User: The target is PqqD, a pyrroloquinoline quinone biosynthesis protein from unclassified Theionarchaea: MKAKLRKGVRIRPEAFGGVVQIKDGGAFQVDPIGFDIISQIKEGIEIDHIIKNMKEKYEDSPKVEEDIHKFTQKLVEEGVIEIEKE

The starting nanobody is: QVQLVESGGGLVQAGGSLRLSCAASGSNVNIYLYGWYRQAPGKQRDFLAVINSGGRTWYADSVKGRFTISRDNAKNTAYLQMNSLKVEDTAVYYCAASREKYINTLYWGQGTQVTVSS

Predicted structure:
Amino acid sequence: MKAKLRKGVRIRPEAFGGVVQIKDGGAFQVDPIGFDIISQIKEGIEIDHIIKNMKEKYEDSPKVEEDIHKFTQKLVEEGVIEIEKE
Amino acid sequence: QVQLVESGGGLVQAGGSLRLSCAASGSNVNIYLYGWYRQAPGKQRDFLAVINSGGRTWYADSVKGRFTISRDNAKNTAYLQMNSLKVEDTAVYYCAASREKYINTLYWGQGTQVTVSS
């Protein structure tokens, strides 16, 4: 499953994580782990590979996959990302 | 809903120490992240430190080694221990909290003044 940032969405790094700005929408902060995930989506990395990367980089826990799926679903709902057809 | 109340601010001499507290209250309070930020007059609000529910911490470079964030989950309280204070640390200090991983839907306190005199 592959996702991409929707048109008009901007992300910028900050000292702690980053900020996501949606065109004609809100802006919200993400923590450093959330920012890493969104940055990988921006680079075109598939969600399954992102999960593997995050397990290796931060925490090898079965909860990581569930949390990342919940996070990406929320990003879709908020208009940050869209899921591409397989 | 979550309410945050900061305490422990005040006047302190340069080189001194101060401990800030942030008490969270409300129904079913389950805080994933606590954070501390500060804002000096005419400046943007600056990130200082964050601690997640697992105890992992992140610090701004300007305070690393001098400030320590901690939390007591039984009391729903976060702390900021500030050592080796400088006049430049004078600001209003704000507590923030988030209940979710990755997205910071932040609740903010009203702030507490810290004044460092030389």

Where do they meet?

Model: Numbering runs sequentially along each chain. In the binder's CDR3, Y102 lies against the target's helices, while N104 pairs backbone to backbone with the target's strand at Q29. The binder's F47, V50 and W58 surround the target's loop residue F16. The structures are models, so every effect on binding is a prediction too.

User: What about mutating the binder's L to Y at position 33, K to Y at 101 and I to V at 103?

Model: L33 has no steady contact, K101 forms a salt bridge with target D67, and I103 touches F28, F71 and K74. The variant ranks worse than its parent, the best design so far, and has no reliable pose. Losing the salt bridge may contribute.

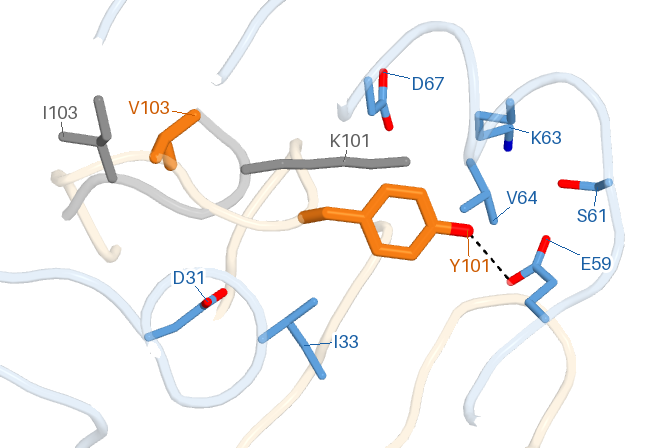
I to V at 103 and K to Y at 101 near target K63 and D67, with old side chains gray, new ones orange and target residues blue. Here and below, any dashes link polar atoms that lie close in one sampled model; the text follows the consensus of the predictions, so the two can differ.

User: And V to I at position 50, Y to I at 102 and I to F at 103?

Model: V50 in CDR2 touches target F16, I103 meets F28 and F71, and Y102 contacts I33, G34, I37, D67, I68 and F71. A weaker binder is expected, with uncertain placement. Isoleucine may cover the helical patch less well than a ring.

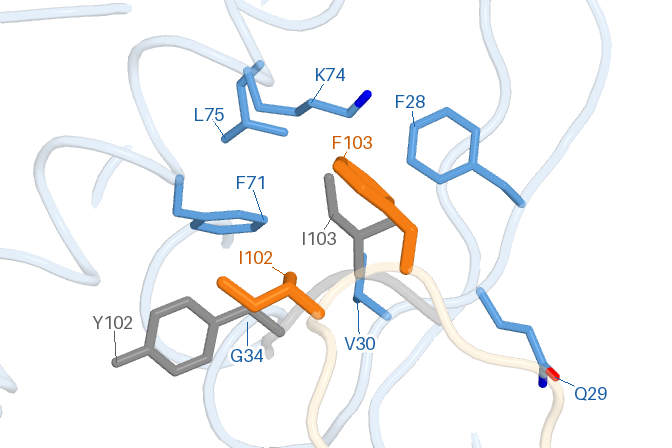
Y to I at 102 and I to F at 103, near target F28, G34 and F71.

User: Y to S at position 32, R to T at 56 and Y to V at 102?

Model: Of these, only Y102 holds the target steadily. This ranks worse, and no dependable pose emerges. Valine is plausibly too small to replace the ring.

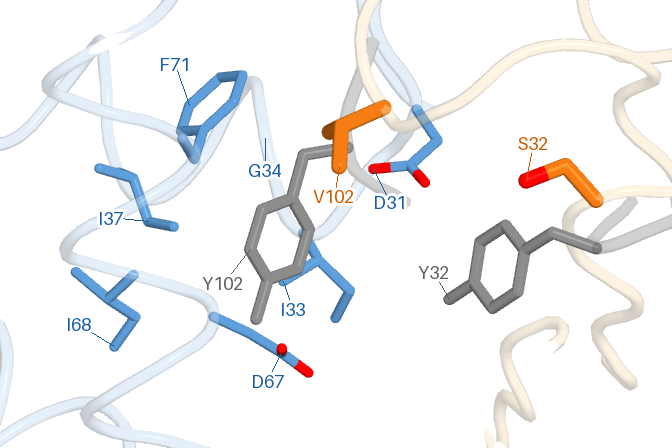
Y to V at 102 and Y to S at 32, near target D31, I33 and F71.

User: Y to W at position 102 and L to F at 106?

Model: Y102 lies on the helices, while L106 makes no lasting contact. The pair ranks worse and leaves the pose unresolved. Tryptophan could be too bulky, though it is not tested alone.

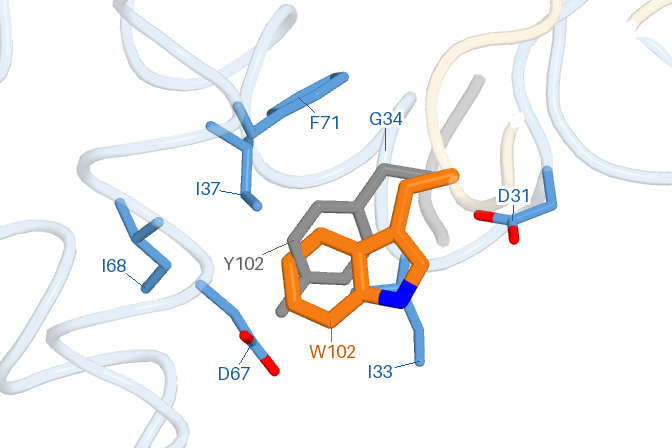
Y to W at 102, near target I33, I37 and F71.

User: Y to R at position 32, E to K at 100 and Y to F at 102?

Model: Y32 has no steady partner, E100 grazes target K74, and Y102 covers the helical patch. Expect a weaker binder, without a clear pose. A lysine near K74 might be repelled.

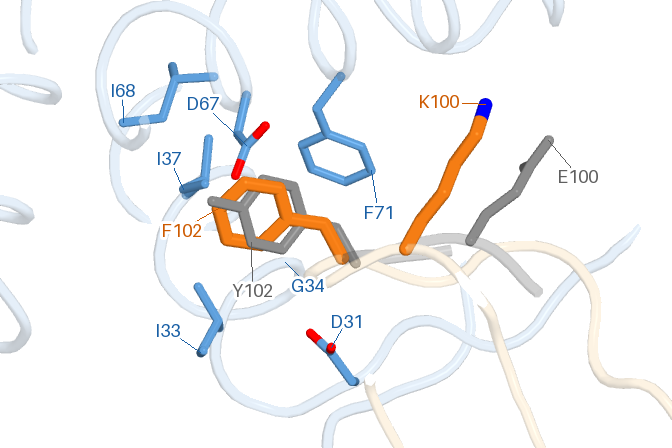
Y to F at 102 and E to K at 100, with target D31, D67 and F71.

User: Y to R at position 32, R to K at 56 and I to V at 103?

Model: Only I103 has steady contacts, with target F28, F71 and K74. This variant ranks far better and becomes the parent. R32 forms a salt bridge with target D31, V103 keeps F28 and F71, and K56 stays free. The binder's E100 also pairs with target K70, and N104 reaches F16. The new charge pairs may help, but no single mutation can take the credit.

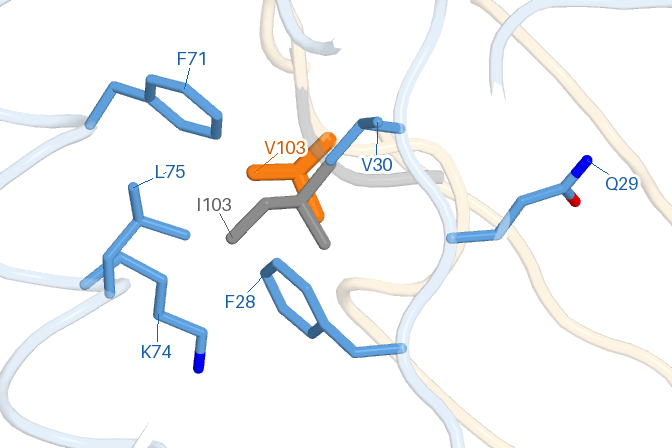
I to V at 103, near target F28, F71 and K74.

User: V to I at position 103 and N to L at 104?

Model: V103 touches target F28 and F71. N104 lies against F16 and Q29 and hydrogen bonds to the backbone of V30 and D31. A much weaker binder is expected. Packing persists, but leucine cannot make those side-chain bonds. Binder Y37 also loses its hydrogen bond to Q29, and E100 its bridge to K70. Together these losses may explain the drop.

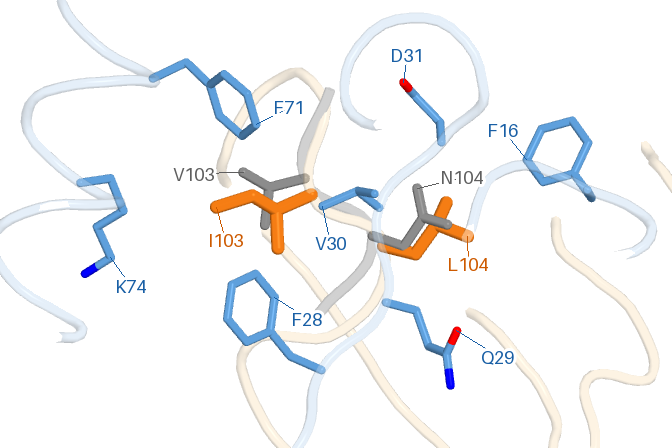
N to L at 104 and V to I at 103, near target F16, Q29 and F71.

User: Y to L at position 102 and N to G at 104?

Model: These residues flank target D31, and both hydrogen bond to it. The result ranks far worse, with no trustworthy pose. Removing a ring and adding a flexible glycine probably loosens the loop.

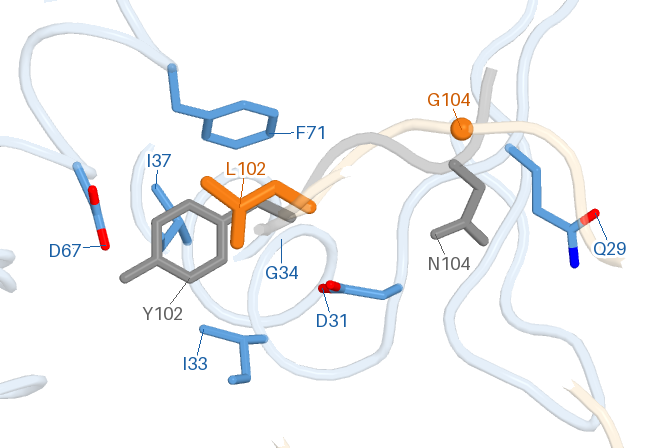
Y to L at 102 and N to G at 104, near target Q29, D31 and F71.

User: W to S at position 58 and N to L at 104?

Model: Both old side chains touch target F16. The variant ranks much worse and cannot be placed reliably. Serine likely leaves a gap where the large tryptophan sits.

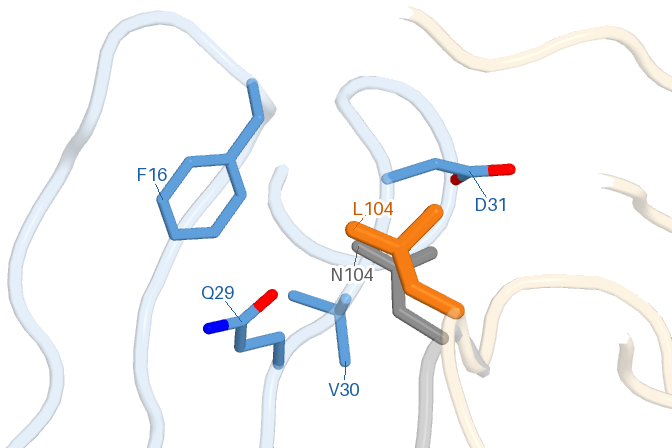
N to L at 104, near target F16, Q29 and V30.

User: V to A at position 103 and N to R at 104?

Model: V103 meets target F28 and F71, and N104 follows the strand. This is expected to be a far weaker binder. R104 gains a salt bridge with target E14, but loses asparagine's side-chain hydrogen bonds, and A103 no longer reaches either ring. The new charge pair apparently cannot compensate.

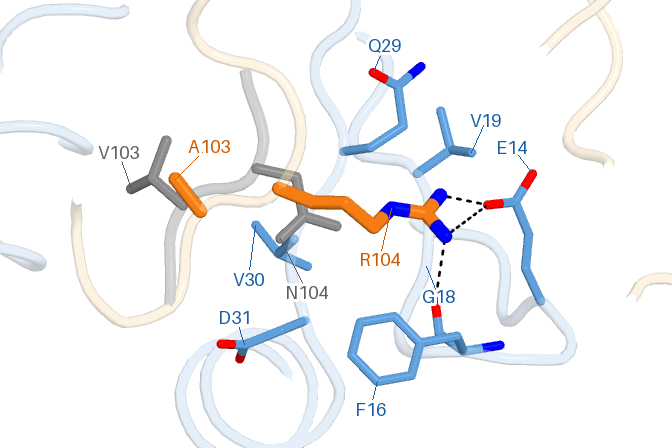
N to R at 104 and V to A at 103, near target E14, F16 and Q29.

User: Y to F at position 102 and N to I at 104?

Model: Y102 covers the helical patch, and N104 pairs with target Q29. It ranks far worse. F102 keeps tyrosine's contacts, but I104 only brushes Q29, and E100 loses target K70. That points to lost strand pairing as the likelier cause.

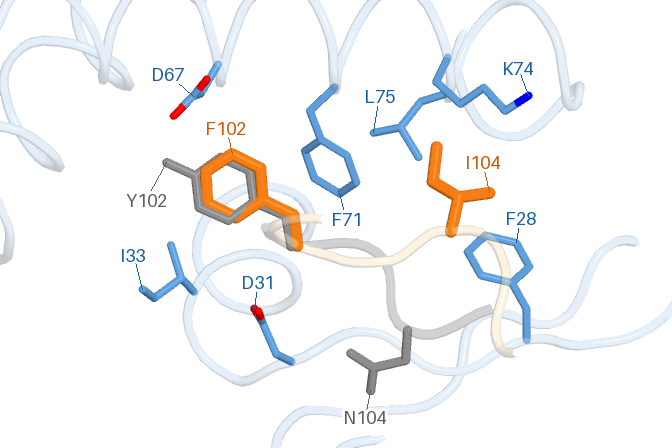
Y to F at 102 and N to I at 104, with target D31, I33 and F71.

User: R to K at position 32, E to W at 100 and Y to L at 102?

Model: R32 pairs with target D31, E100 with K70, and Y102 sits on the helices. The prediction is a much weaker binder with no settled pose, perhaps because a charge pair and the ring go together.

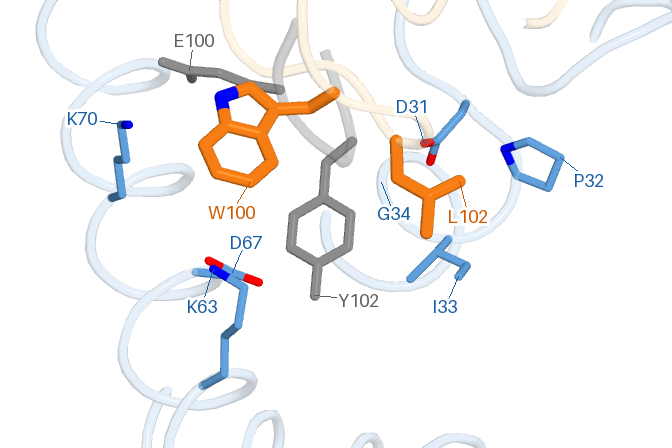
Y to L at 102 and E to W at 100, overlaid on the parent's pose near target D31, D67 and K70.

User: W to V at position 58, K to R at 101 and N to S at 104?

Model: W58 and N104 touch target F16, and K101 pairs with D67. This ranks far worse, and its placement is unclear. Arginine keeps the charge, so the smaller side chains around F16 seem more suspect.

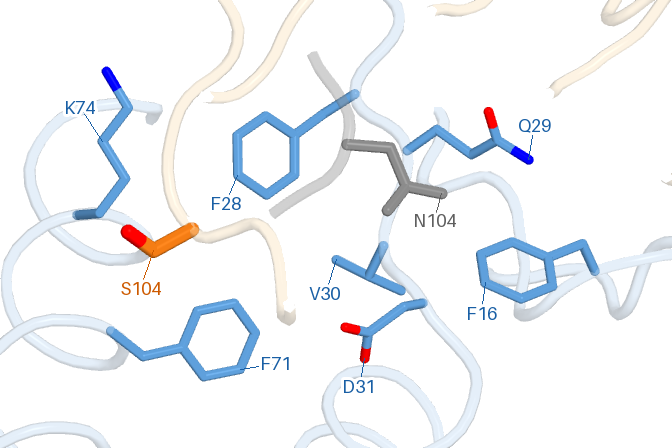
N to S at 104, overlaid on the parent's pose near target F16, Q29 and V30.

User: V to I at position 50, Y to Q at 59 and E to R at 100?

Model: V50 touches target F16, Y59 grazes A15, and E100 pairs with K70. A far weaker binder is expected, lacking a dependable pose. Arginine may repel K70.

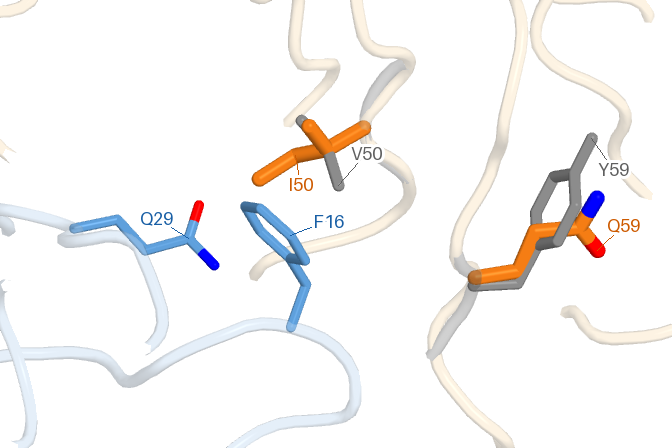
V to I at 50 and Y to Q at 59, overlaid on the parent's pose near target F16 and Q29.

User: V to P at position 50 and Y to F at 102?

Model: V50 rests on target F16, and Y102 on the helices. The pair ranks much worse, with the pose undetermined. Since F102 can keep its contacts, proline distorting the binder's strand is the likelier explanation.

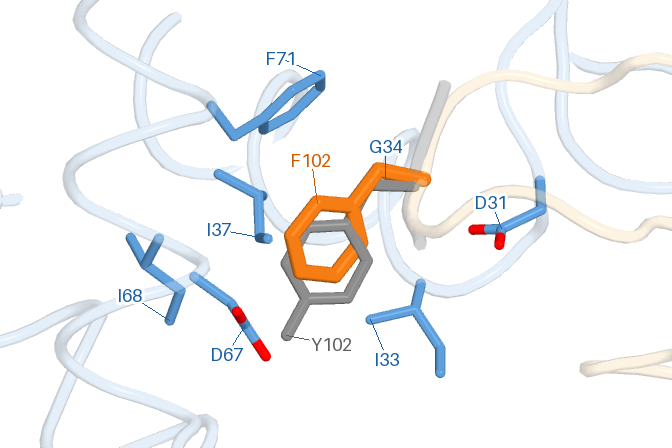
Y to F at 102, near target I33, I37 and F71.

User: V to L at position 50 and N to L at 104?

Model: Both touch target F16, and N104 also bonds to the strand. This is expected to be a far stronger binder, and it becomes the parent. The pose shifts: L50 reaches target P32 as well as F16, and L104 keeps the backbone pairing with Q29. Binder F47 moves from Q29 to A15 and F16, Y37 lets go of Q29, and K56 meets the target's Y58. L104 also appears in much worse variants, so its value probably depends on its neighbors, here an enlarged hydrophobic cluster.

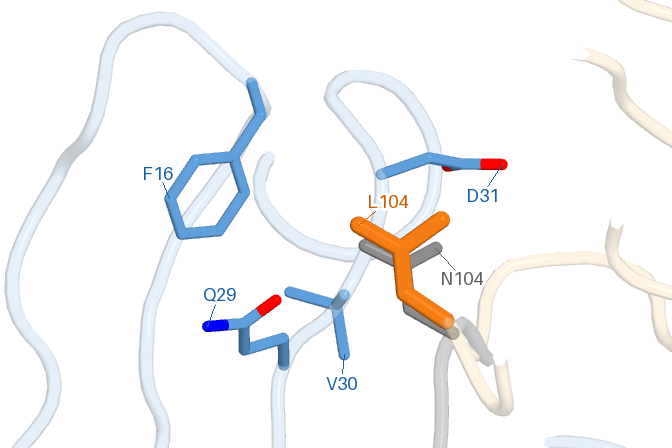
N to L at 104, beside target F16, Q29, V30 and D31.

User: R to Y at position 32 and K to I at 56?

Model: In this parent R32 no longer has a steady contact, and K56 lies against target Y58. The variant ranks better and is carried forward. Y32 skims target D31 and I33, while I56 keeps the contact with Y58. A nonpolar side chain may suit that ring, though the two mutations are not separated.

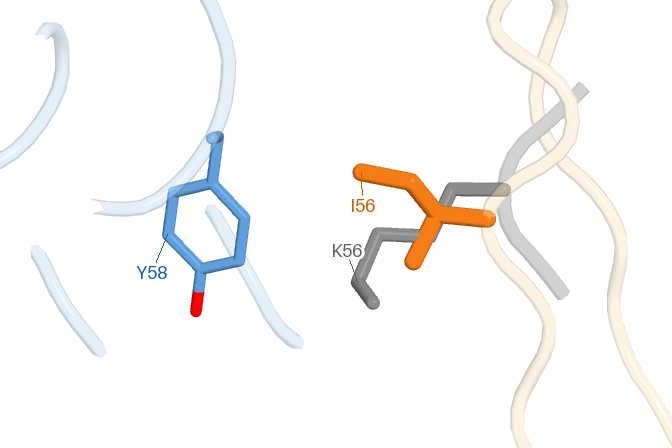
K to I at 56, against target Y58.

User: Which design is best overall?

Model: That one, which ranks far better than the start and has a confidently modeled interface. It carries L50, I56, V103 and L104, with position 32 back to tyrosine: QVQLVESGGGLVQAGGSLRLSCAASGSNVNIYLYGWYRQAPGKQRDFLALINSGGITWYADSVKGRFTISRDNAKNTAYLQMNSLKVEDTAVYYCAASREKYVLTLYWGQGTQVTVSS

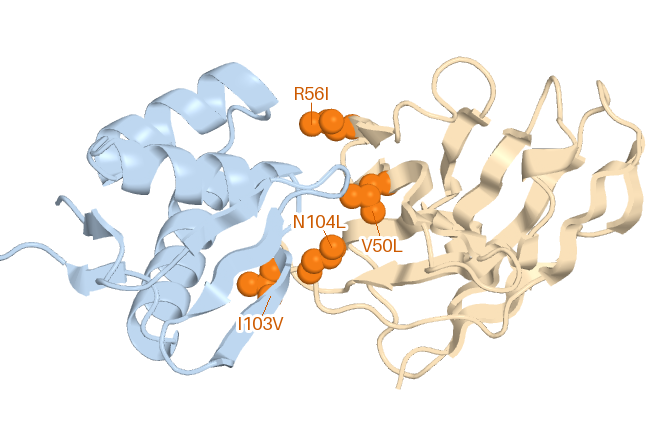
The final complex, with the target pale blue, the binder pale orange and side chains that differ from the start as orange spheres.

User: What does this target want from a binder?

Model: The predictions favor a hydrophobic cluster of the binder's F47, L50, W58 and L104 around the target's F16, P32 and I33, with I56 against target Y58. In CDR3 they favor K101 opposite target D67, tyrosine at 102 on the helical patch, and a compact valine at 103 against F71. The backbones of 102 and 104 should stay paired with target D31 and Q29.

Variants that replace Y102, shrink W58, put a positive charge at 100 or put proline at 50 all rank worse. Each carries other mutations too, so these are cautions rather than isolated effects.